Researcher: A loop tyrosine lies beside a patch of helical leucines and isoleucines on our target, a DUF5618 domain-containing protein.

The target sequence is: MGDFQKHIELAKEKLKATITAYDNKQSTVVGDLGTKVVEQLVEADAARNNIHFGDHQNRHEYSNKNFPPEVNKAMRNIWFAYGDLGYDGINGKRAKIVIDNLKIVIEFFEKRFGEKIYENP

The starting nanobody is: QLQLVESGGGLVQAGGSMRLSCAASGTISKYNMGWHRQAPGKQRELVARINGRSTYYDDSVKGRFTISRDNTKNTVYLQMNSLKVEDTAVYYCAAGNTLLKRLEADEVNYWGQGTQVTVSS

This is the structural model for those sequences.
Amino acid sequence: MGDFQKHIELAKEKLKATITAYDNKQSTVVGDLGTKVVEQLVEADAARNNIHFGDHQNRHEYSNKNFPPEVNKAMRNIWFAYGDLGYDGINGKRAKIVIDNLKIVIEFFEKRFGEKIYENP
Amino acid sequence: QLQLVESGGGLVQAGGSMRLSCAASGTISKYNMGWHRQAPGKQRELVARINGRSTYYDDSVKGRFTISRDNTKNTVYLQMNSLKVEDTAVYYCAAGNTLLKRLEADEVNYWGQGTQVTVSS
Repeated sequence: MGDFQKHIELAKEKLKATITAYDNKQSTVVGDLGTKVVEQLVEADAARNNIHFGDHQNRHEYSNKNFPPEVNKAMRNIWFAYGDLGYDGINGKRAKIVIDNLKIVIEFFEKRFGEKIYENP
Repeated sequence: QLQLVESGGGLVQAGGSMRLSCAASGTISKYNMGWHRQAPGKQRELVARINGRSTYYDDSVKGRFTISRDNTKNTVYLQMNSLKVEDTAVYYCAAGNTLLKRLEADEVNYWGQGTQVTVSS
């Protein structure tokens, strides 16, 4: 039973780092770390049912099957923003898209797991 | 769609006190809530915000203003003491993403209509 808790701990660590990167206007870092937060939360959900992914593509299929449309849309918005984050960091528009959609994803998993993932600064 | 309606503004003498209220159409505990102000000829600036248990105050109002909220009434307050002529502005209620440390103007998702505060000498 360590796999669930291990993924939660990694998600918390990555989330804190994502928020710090946002505050420091490091938009490509926000994109990279934000996608990793989502990955850890999906892995945590799968681990509760002893489901192990053979490759990273199966994670997307699991998410589409198991989560509501609005959560999947938020995950897709994060991935699209990540894919387009070049030097668009000065005003942080794409980084803000990541942060806004992370709130949707985090709130869903906090309710689903009954566990806090985000701690206020 | 969150709607914010400010009240409590008006005319007050320097040294006086005033309390602003912001009634929200939905659950405010899910938001980073705050107050901005816009003096004549100036840009809108963050005055104070409350995010969970965390508060922030601009240096110009620290020690004089207190932000608080009542989650059961979905209302945010700004208690303004020791008012100065320099506090004269339109005060706007603001709501945004709880993952953000500050609630800068470009990070606000929902604005109220504003309420005028005029401090006379």

How do they meet?

Modeller: All structures and outcomes here come from computation, not experiment. Numbering each chain sequentially, that tyrosine is Tyr118. The nanobody binds mainly through CDR3, whose Leu99 and Leu100 cover hydrophobic target residues while polar neighbors reach the target's Tyr22, Asp23, Lys96 and Asp100. Each nanobody mutant is compared with the parent sequence, the best design so far.

Researcher: What about tyrosine in place of Lys30 in CDR1, with glutamine in place of Asn51 in CDR2?

Modeller: That mutant is a poorer predicted binder. Lys30 makes a backbone hydrogen bond with target Lys103, and Asn51 grazes target Asn120. The mutant cannot be placed reliably, leaving the cause unclear.

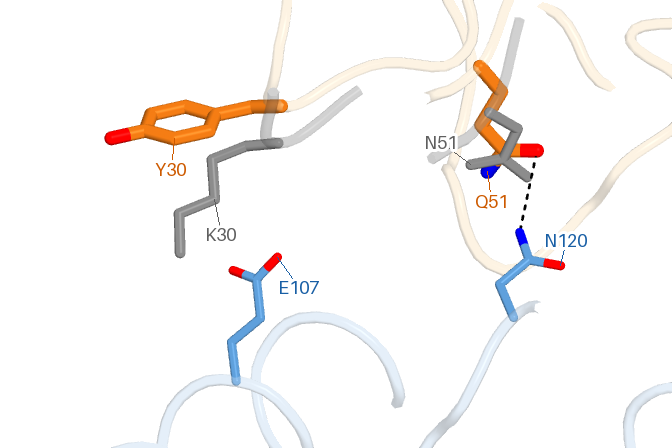
Tyr30 and Gln51 near target Glu107 and Asn120, with old side chains gray, new ones orange and target residues blue. Dashes in these pictures mark polar contacts in a single prediction; the discussion ignores those that don't recur across predictions.

Researcher: In CDR3, alanine in place of Leu99 and arginine in place of Lys101?

Modeller: The calculation strongly disfavors them. Leu99 nestles among target Ile19, Ile99, Leu102, Lys103 and Tyr118, while Lys101 forms a salt bridge with target Asp23. No dependable pose emerges, but arginine keeps the charge, so lost hydrophobic bulk seems the likelier cause.

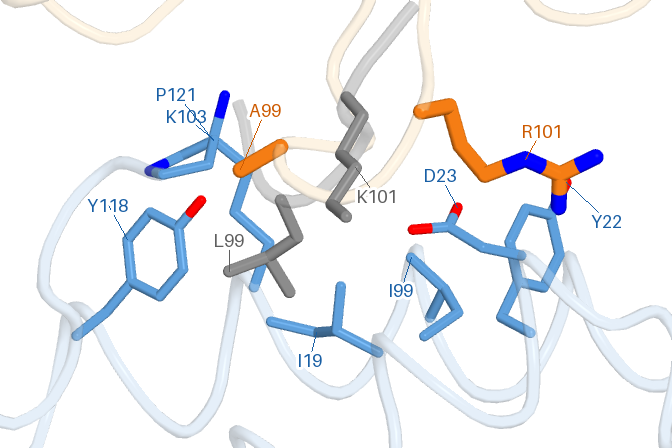
Ala99 and Arg101 overlaid on the parent pose, near target Ile19, Asp23 and Tyr118.

Researcher: Leucine in place of Thr98?

Modeller: It is predicted to diminish binding. The backbone hydrogen bond with target Tyr118 survives, so the contacts don't explain the loss.

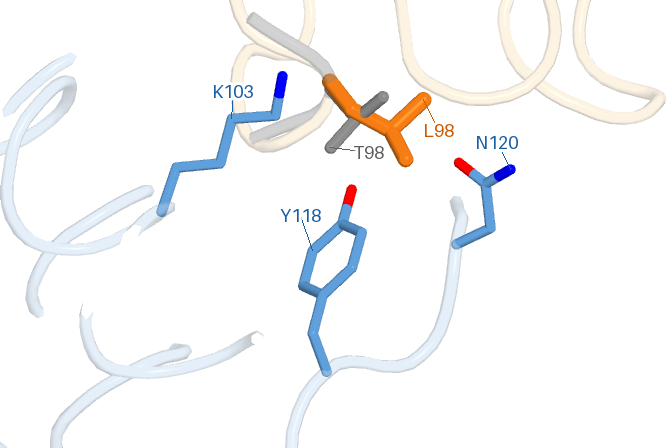
Leucine in place of Thr98, near target Lys103 and Tyr118.

Researcher: Glycine in place of Asn97 and threonine in place of Lys101?

Modeller: They are predicted to destabilize the complex severely. Asn97 hydrogen-bonds to the target's Asp100 and Ile99 backbone. Glycine lacks that side chain, and threonine cannot keep the salt bridge. Either loss could matter, and the mutant's pose is uncertain.

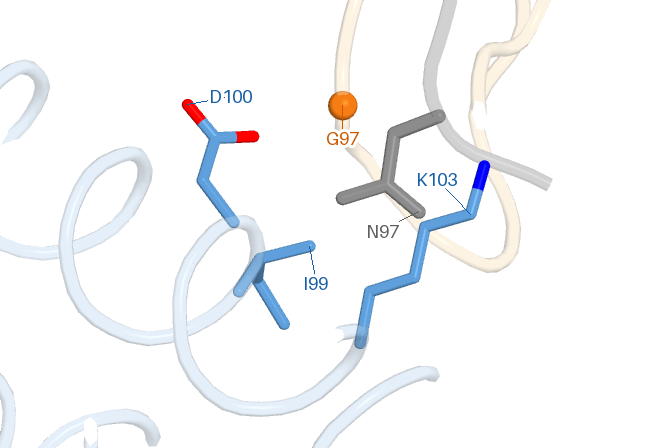
Glycine in place of Asn97, near target Ile99, Asp100 and Lys103.

Researcher: Glutamine in place of Asn51 and leucine in place of Gly52?

Modeller: Predicted binding is about unchanged. Leu52 rests against target Asn120, and Asn109 gains a hydrogen bond to target Asp100, but bonds to target Lys103 and Tyr22 disappear. These may cancel out. The starting design remains the parent sequence.

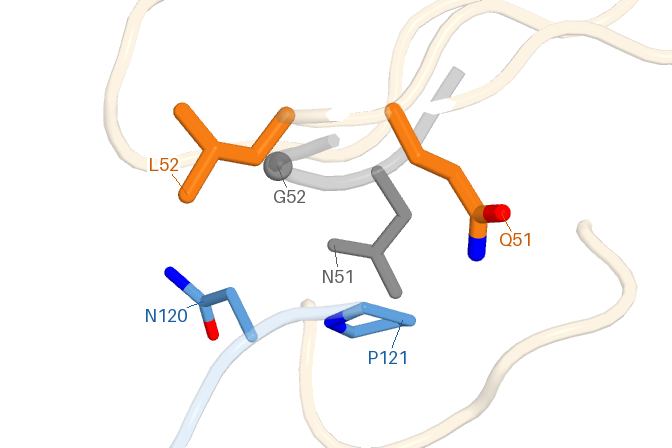
Gln51 and Leu52 beside target Asn120 and Pro121.

Researcher: Tryptophan in place of Leu99 and glutamate in place of Asp106?

Modeller: This is a far better predicted binder, and both changes carry forward. Tryptophan keeps most of leucine's contacts and also reaches target Leu15 and Ile106. Either acid at 106 only brushes target Lys96. The larger ring probably fills the hydrophobic patch more fully, though its effect isn't isolated.

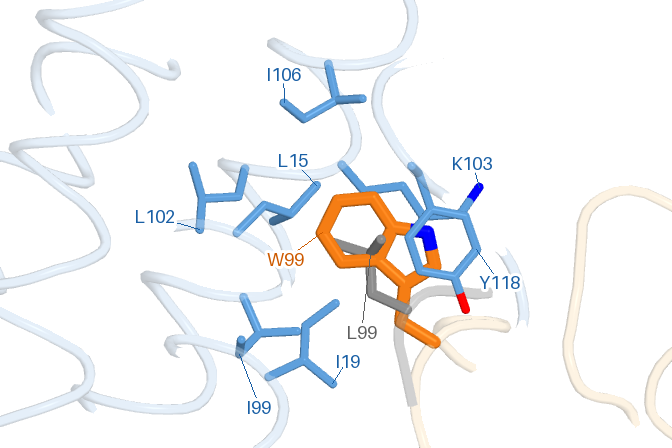
Tryptophan in place of Leu99, among target Leu15, Ile19, Ile106 and Tyr118.

Researcher: Leucine in place of Trp99, with aspartate in place of Asn109?

Modeller: The pair is computed to be unfavorable. Leucine loses target Leu15 and Ile106. Asp109 turns a hydrogen bond with target Lys96 into a salt bridge, but sits near target Asp100, where repulsion may offset the gain.

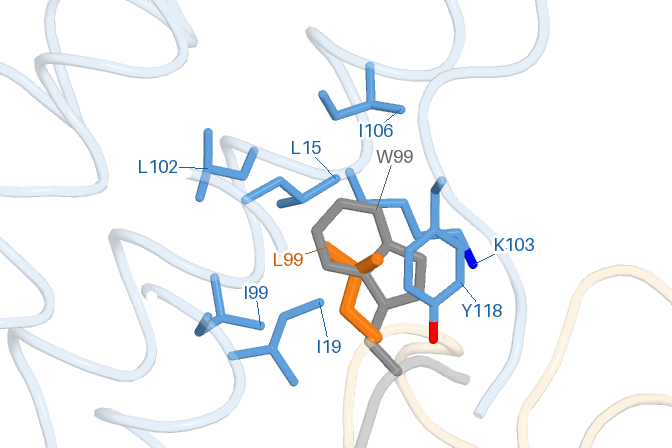
Leucine in place of Trp99, among target Leu15, Ile19, Ile106 and Tyr118.

Researcher: Tryptophan in place of Val108 and leucine in place of Asn109?

Modeller: They are predicted to diminish binding sharply. Val108 only skims target Lys96, while Asn109 hydrogen-bonds to it, as leucine's side chain cannot. Without a trustworthy pose, both that loss and crowding by tryptophan remain plausible.

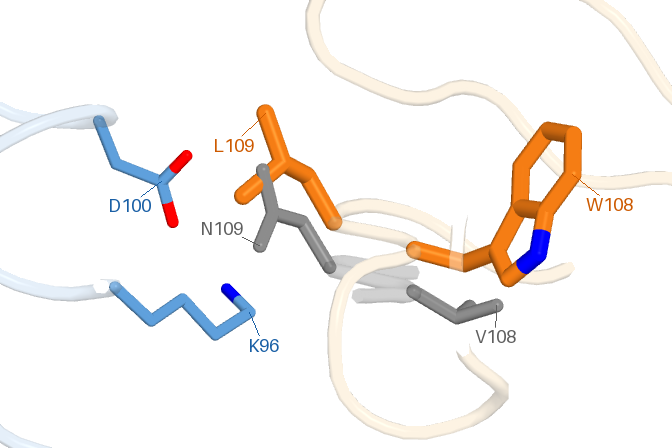
Trp108 and Leu109 near target Lys96 and Asp100.

Researcher: Asparagine in place of Thr98 and aspartate in place of Glu107?

Modeller: The calculation is roughly indifferent, so neither is kept. Both acids lie against target Tyr22 and hydrogen-bond to it. Asn98 adds a hydrogen bond to target Lys103, yet the extra contact brings no clear net benefit.

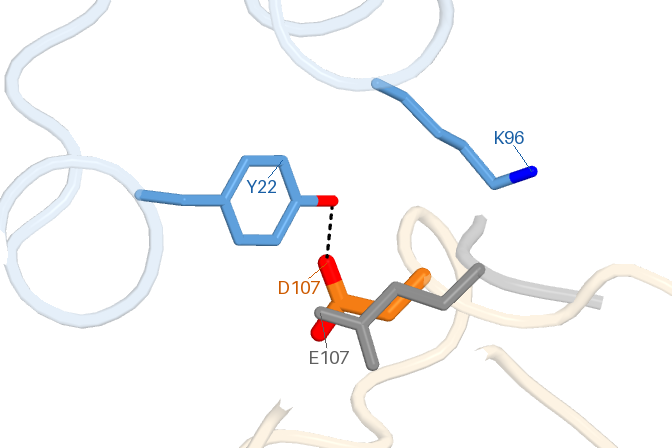
Aspartate in place of Glu107, near target Tyr22 and Lys96.

Researcher: Proline in place of Asn97 and leucine in place of Trp99?

Modeller: That gives a far poorer predicted binder, with no reliable pose. Proline cannot reproduce asparagine's bond to target Asp100 and restricts the backbone, while leucine offers less packing surface. Both may contribute.

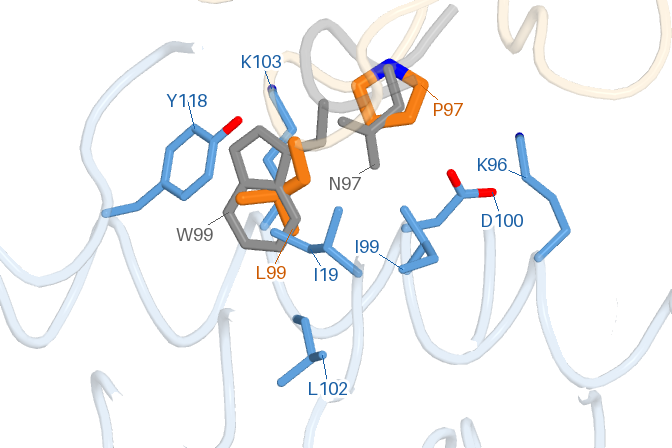
Pro97 and Leu99 near target Ile19, Asp100 and Tyr118.

Researcher: Glycine in place of Asn97 and aspartate in place of Glu107?

Modeller: This mutant is heavily disfavored by the calculation, and its placement is unresolved. Asp107 preserves the contact with target Tyr22 when paired with Asn98, so suspicion falls on losing Asn97's bond to target Asp100.

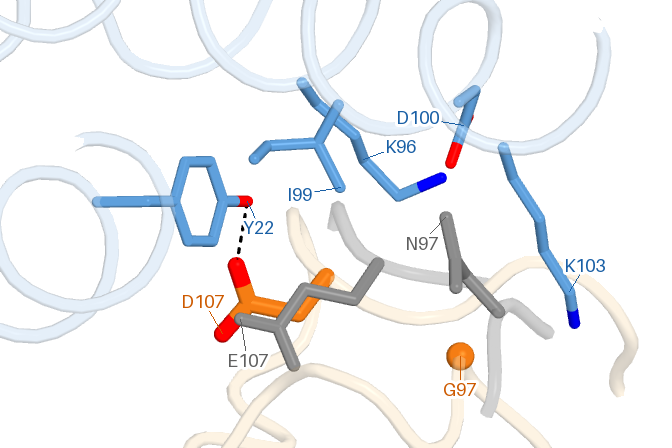
Gly97 and Asp107 near target Tyr22 and Asp100.

Researcher: Proline in place of Asn97 and isoleucine in place of Leu100?

Modeller: They are computed to be highly unfavorable, with no convincing pose. Leu100 contacts target Tyr22 and Ile99, and isoleucine is similarly hydrophobic. Every mutant lacking Asn97 fares badly, suggesting its amide matters, although it never changes alone.

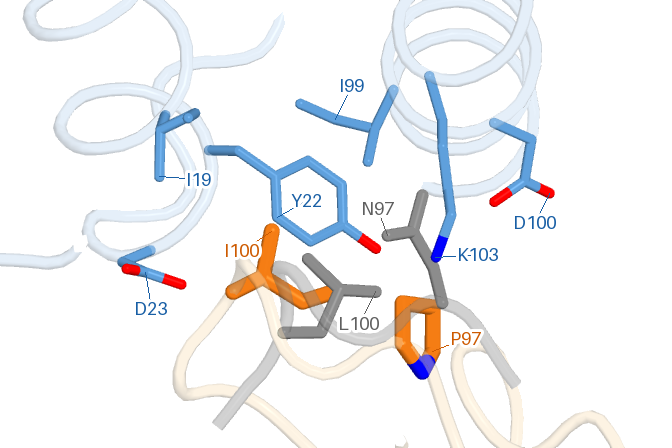
Pro97 and Ile100 near target Tyr22, Ile99 and Asp100.

Researcher: Serine in place of Thr98?

Modeller: It is predicted to boost binding and joins the parent sequence. Threonine hardly reaches target Lys103, whereas serine hydrogen-bonds to it, and Lys30's backbone bond with that lysine returns. Shedding the methyl group may let the hydroxyl orient better.

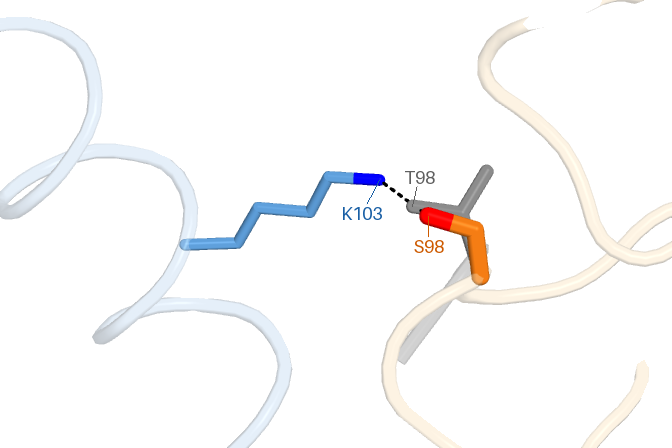
Serine in place of Thr98, beside target Lys103.

Researcher: Arginine in place of Ser98?

Modeller: That is predicted to destabilize the complex. Arginine leans on target Tyr118, but both bonds to target Lys103 vanish, and its positive charge approaches target Lys116, probably causing repulsion.

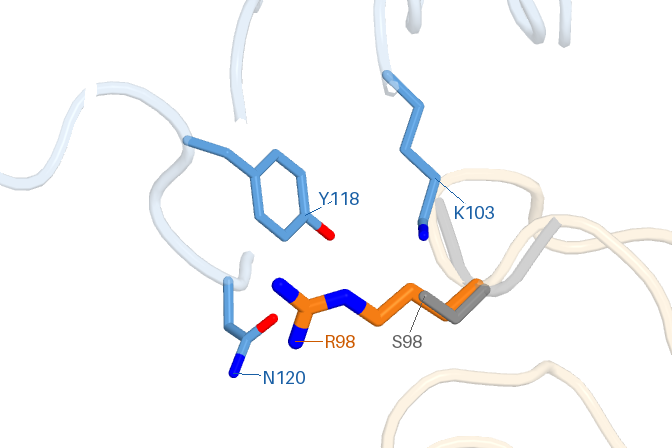
Arginine in place of Ser98, near target Lys103 and Tyr118.

Researcher: Tryptophan in place of Lys30 and tyrosine in place of Arg102?

Modeller: The calculation disfavors them. Position 30 keeps its backbone bond. Arg102, in CDR3, hydrogen-bonds to the backbone of target Asp23, whereas tyrosine finds no lasting contact, which may explain the decline.

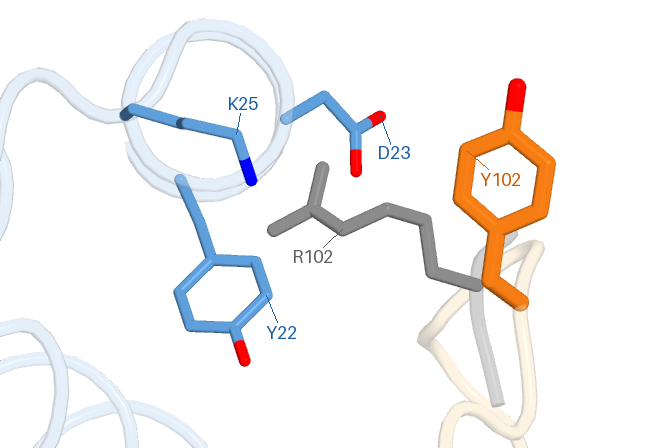
Tyrosine in place of Arg102, near target Tyr22, Asp23 and Lys25.

Researcher: Leucine in place of Lys30 and asparagine in place of Arg102?

Modeller: This is also a poorer predicted binder. The backbone bond at 30 again persists while position 102 loses its hold. Asparagine may be too short, though a cost from replacing Lys30 can't be excluded.

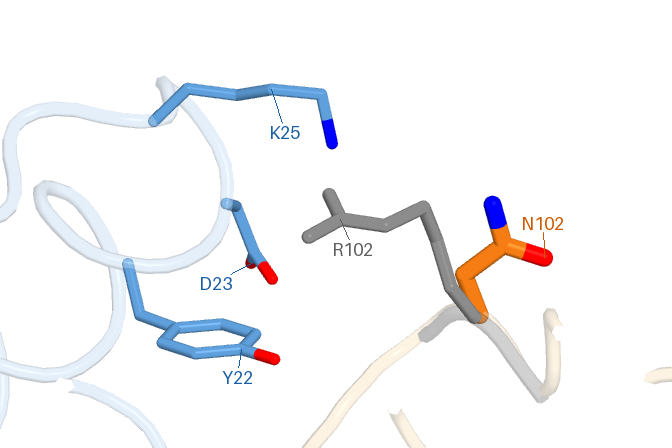
Asparagine in place of Arg102, near target Tyr22, Asp23 and Lys25.

Researcher: Valine in place of Leu100?

Modeller: It is computed to be about neutral and isn't kept. The shorter side chain retains target Tyr22 and Ile99 but loses Lys96. Perhaps compensating, Trp99 reaches target Ile99, and Lys101 gains a backbone bond with target Asp23.

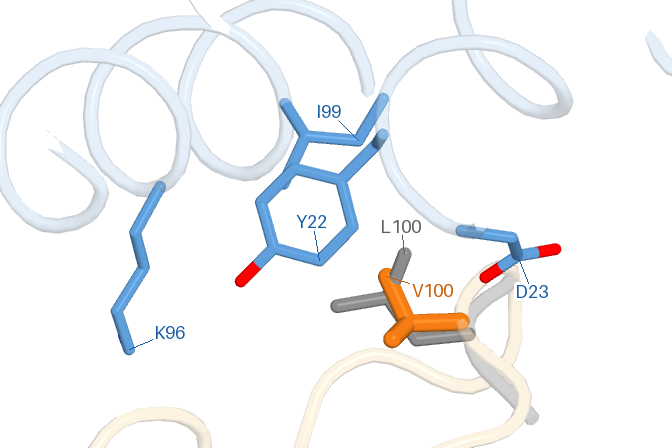
Valine in place of Leu100, near target Tyr22, Lys96 and Ile99.

Researcher: Valine in place of Leu100 together with aspartate in place of Glu107?

Modeller: The pair is favored by the calculation, and both are kept. Valine behaves as before. Asp107 holds target Tyr22 but gives up a backbone bond with target Lys96, while Arg102 trades its bond to target Asp23's backbone for packing against that tyrosine. Valine alone is neutral, as is aspartate alongside Asn98, so the two shorter side chains may help the loop settle only in combination.

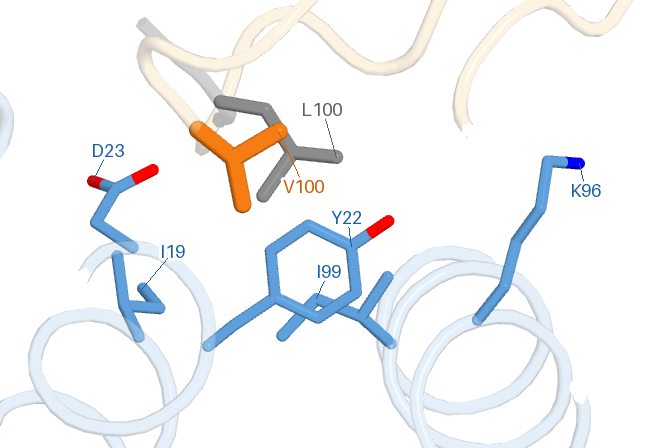
Valine in place of Leu100, near target Ile19, Tyr22 and Ile99.

Researcher: Which design ranks highest overall?

Modeller: That one, a far better predicted binder than the start, with a confidently modelled interface. It carries Ser98, Trp99, Val100, Glu106 and Asp107.

Its sequence is: QLQLVESGGGLVQAGGSMRLSCAASGTISKYNMGWHRQAPGKQRELVARINGRSTYYDDSVKGRFTISRDNTKNTVYLQMNSLKVEDTAVYYCAAGNSWVKRLEAEDVNYWGQGTQVTVSS

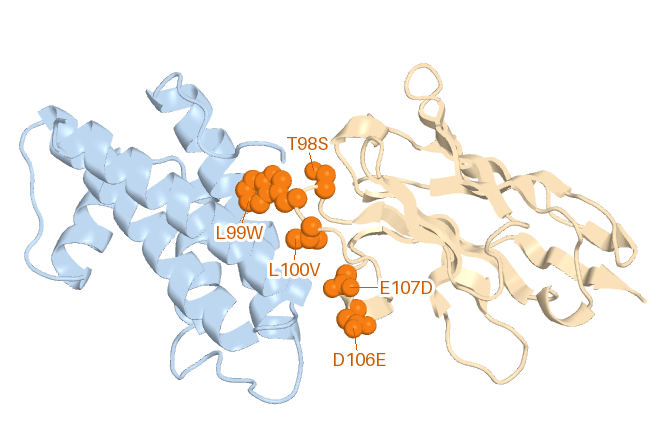
The final complex, with the target pale blue, the nanobody pale orange and side chains differing from the start as orange spheres.

Researcher: What does this target want from a binder?

Modeller: The predictions favor a CDR3 with a large aromatic at 99, covering the target's hydrophobic patch around Leu15, Ile106 and Tyr118. Beside it, they favor asparagine at 97 for target Asp100 and a small hydroxyl side chain at 98 for target Lys103. Target Tyr22 appears best served by a compact hydrophobe at 100 paired with a short acid at 107. Long basic side chains at 101 and 102 suit the area around target Asp23, and a neutral amide at 109 suits target Lys96.

The calculations argue against leucine or arginine at 98 and, on the evidence of paired changes, against replacing Asn97, shrinking position 99, or giving up the polar contacts of Arg102 and Asn109.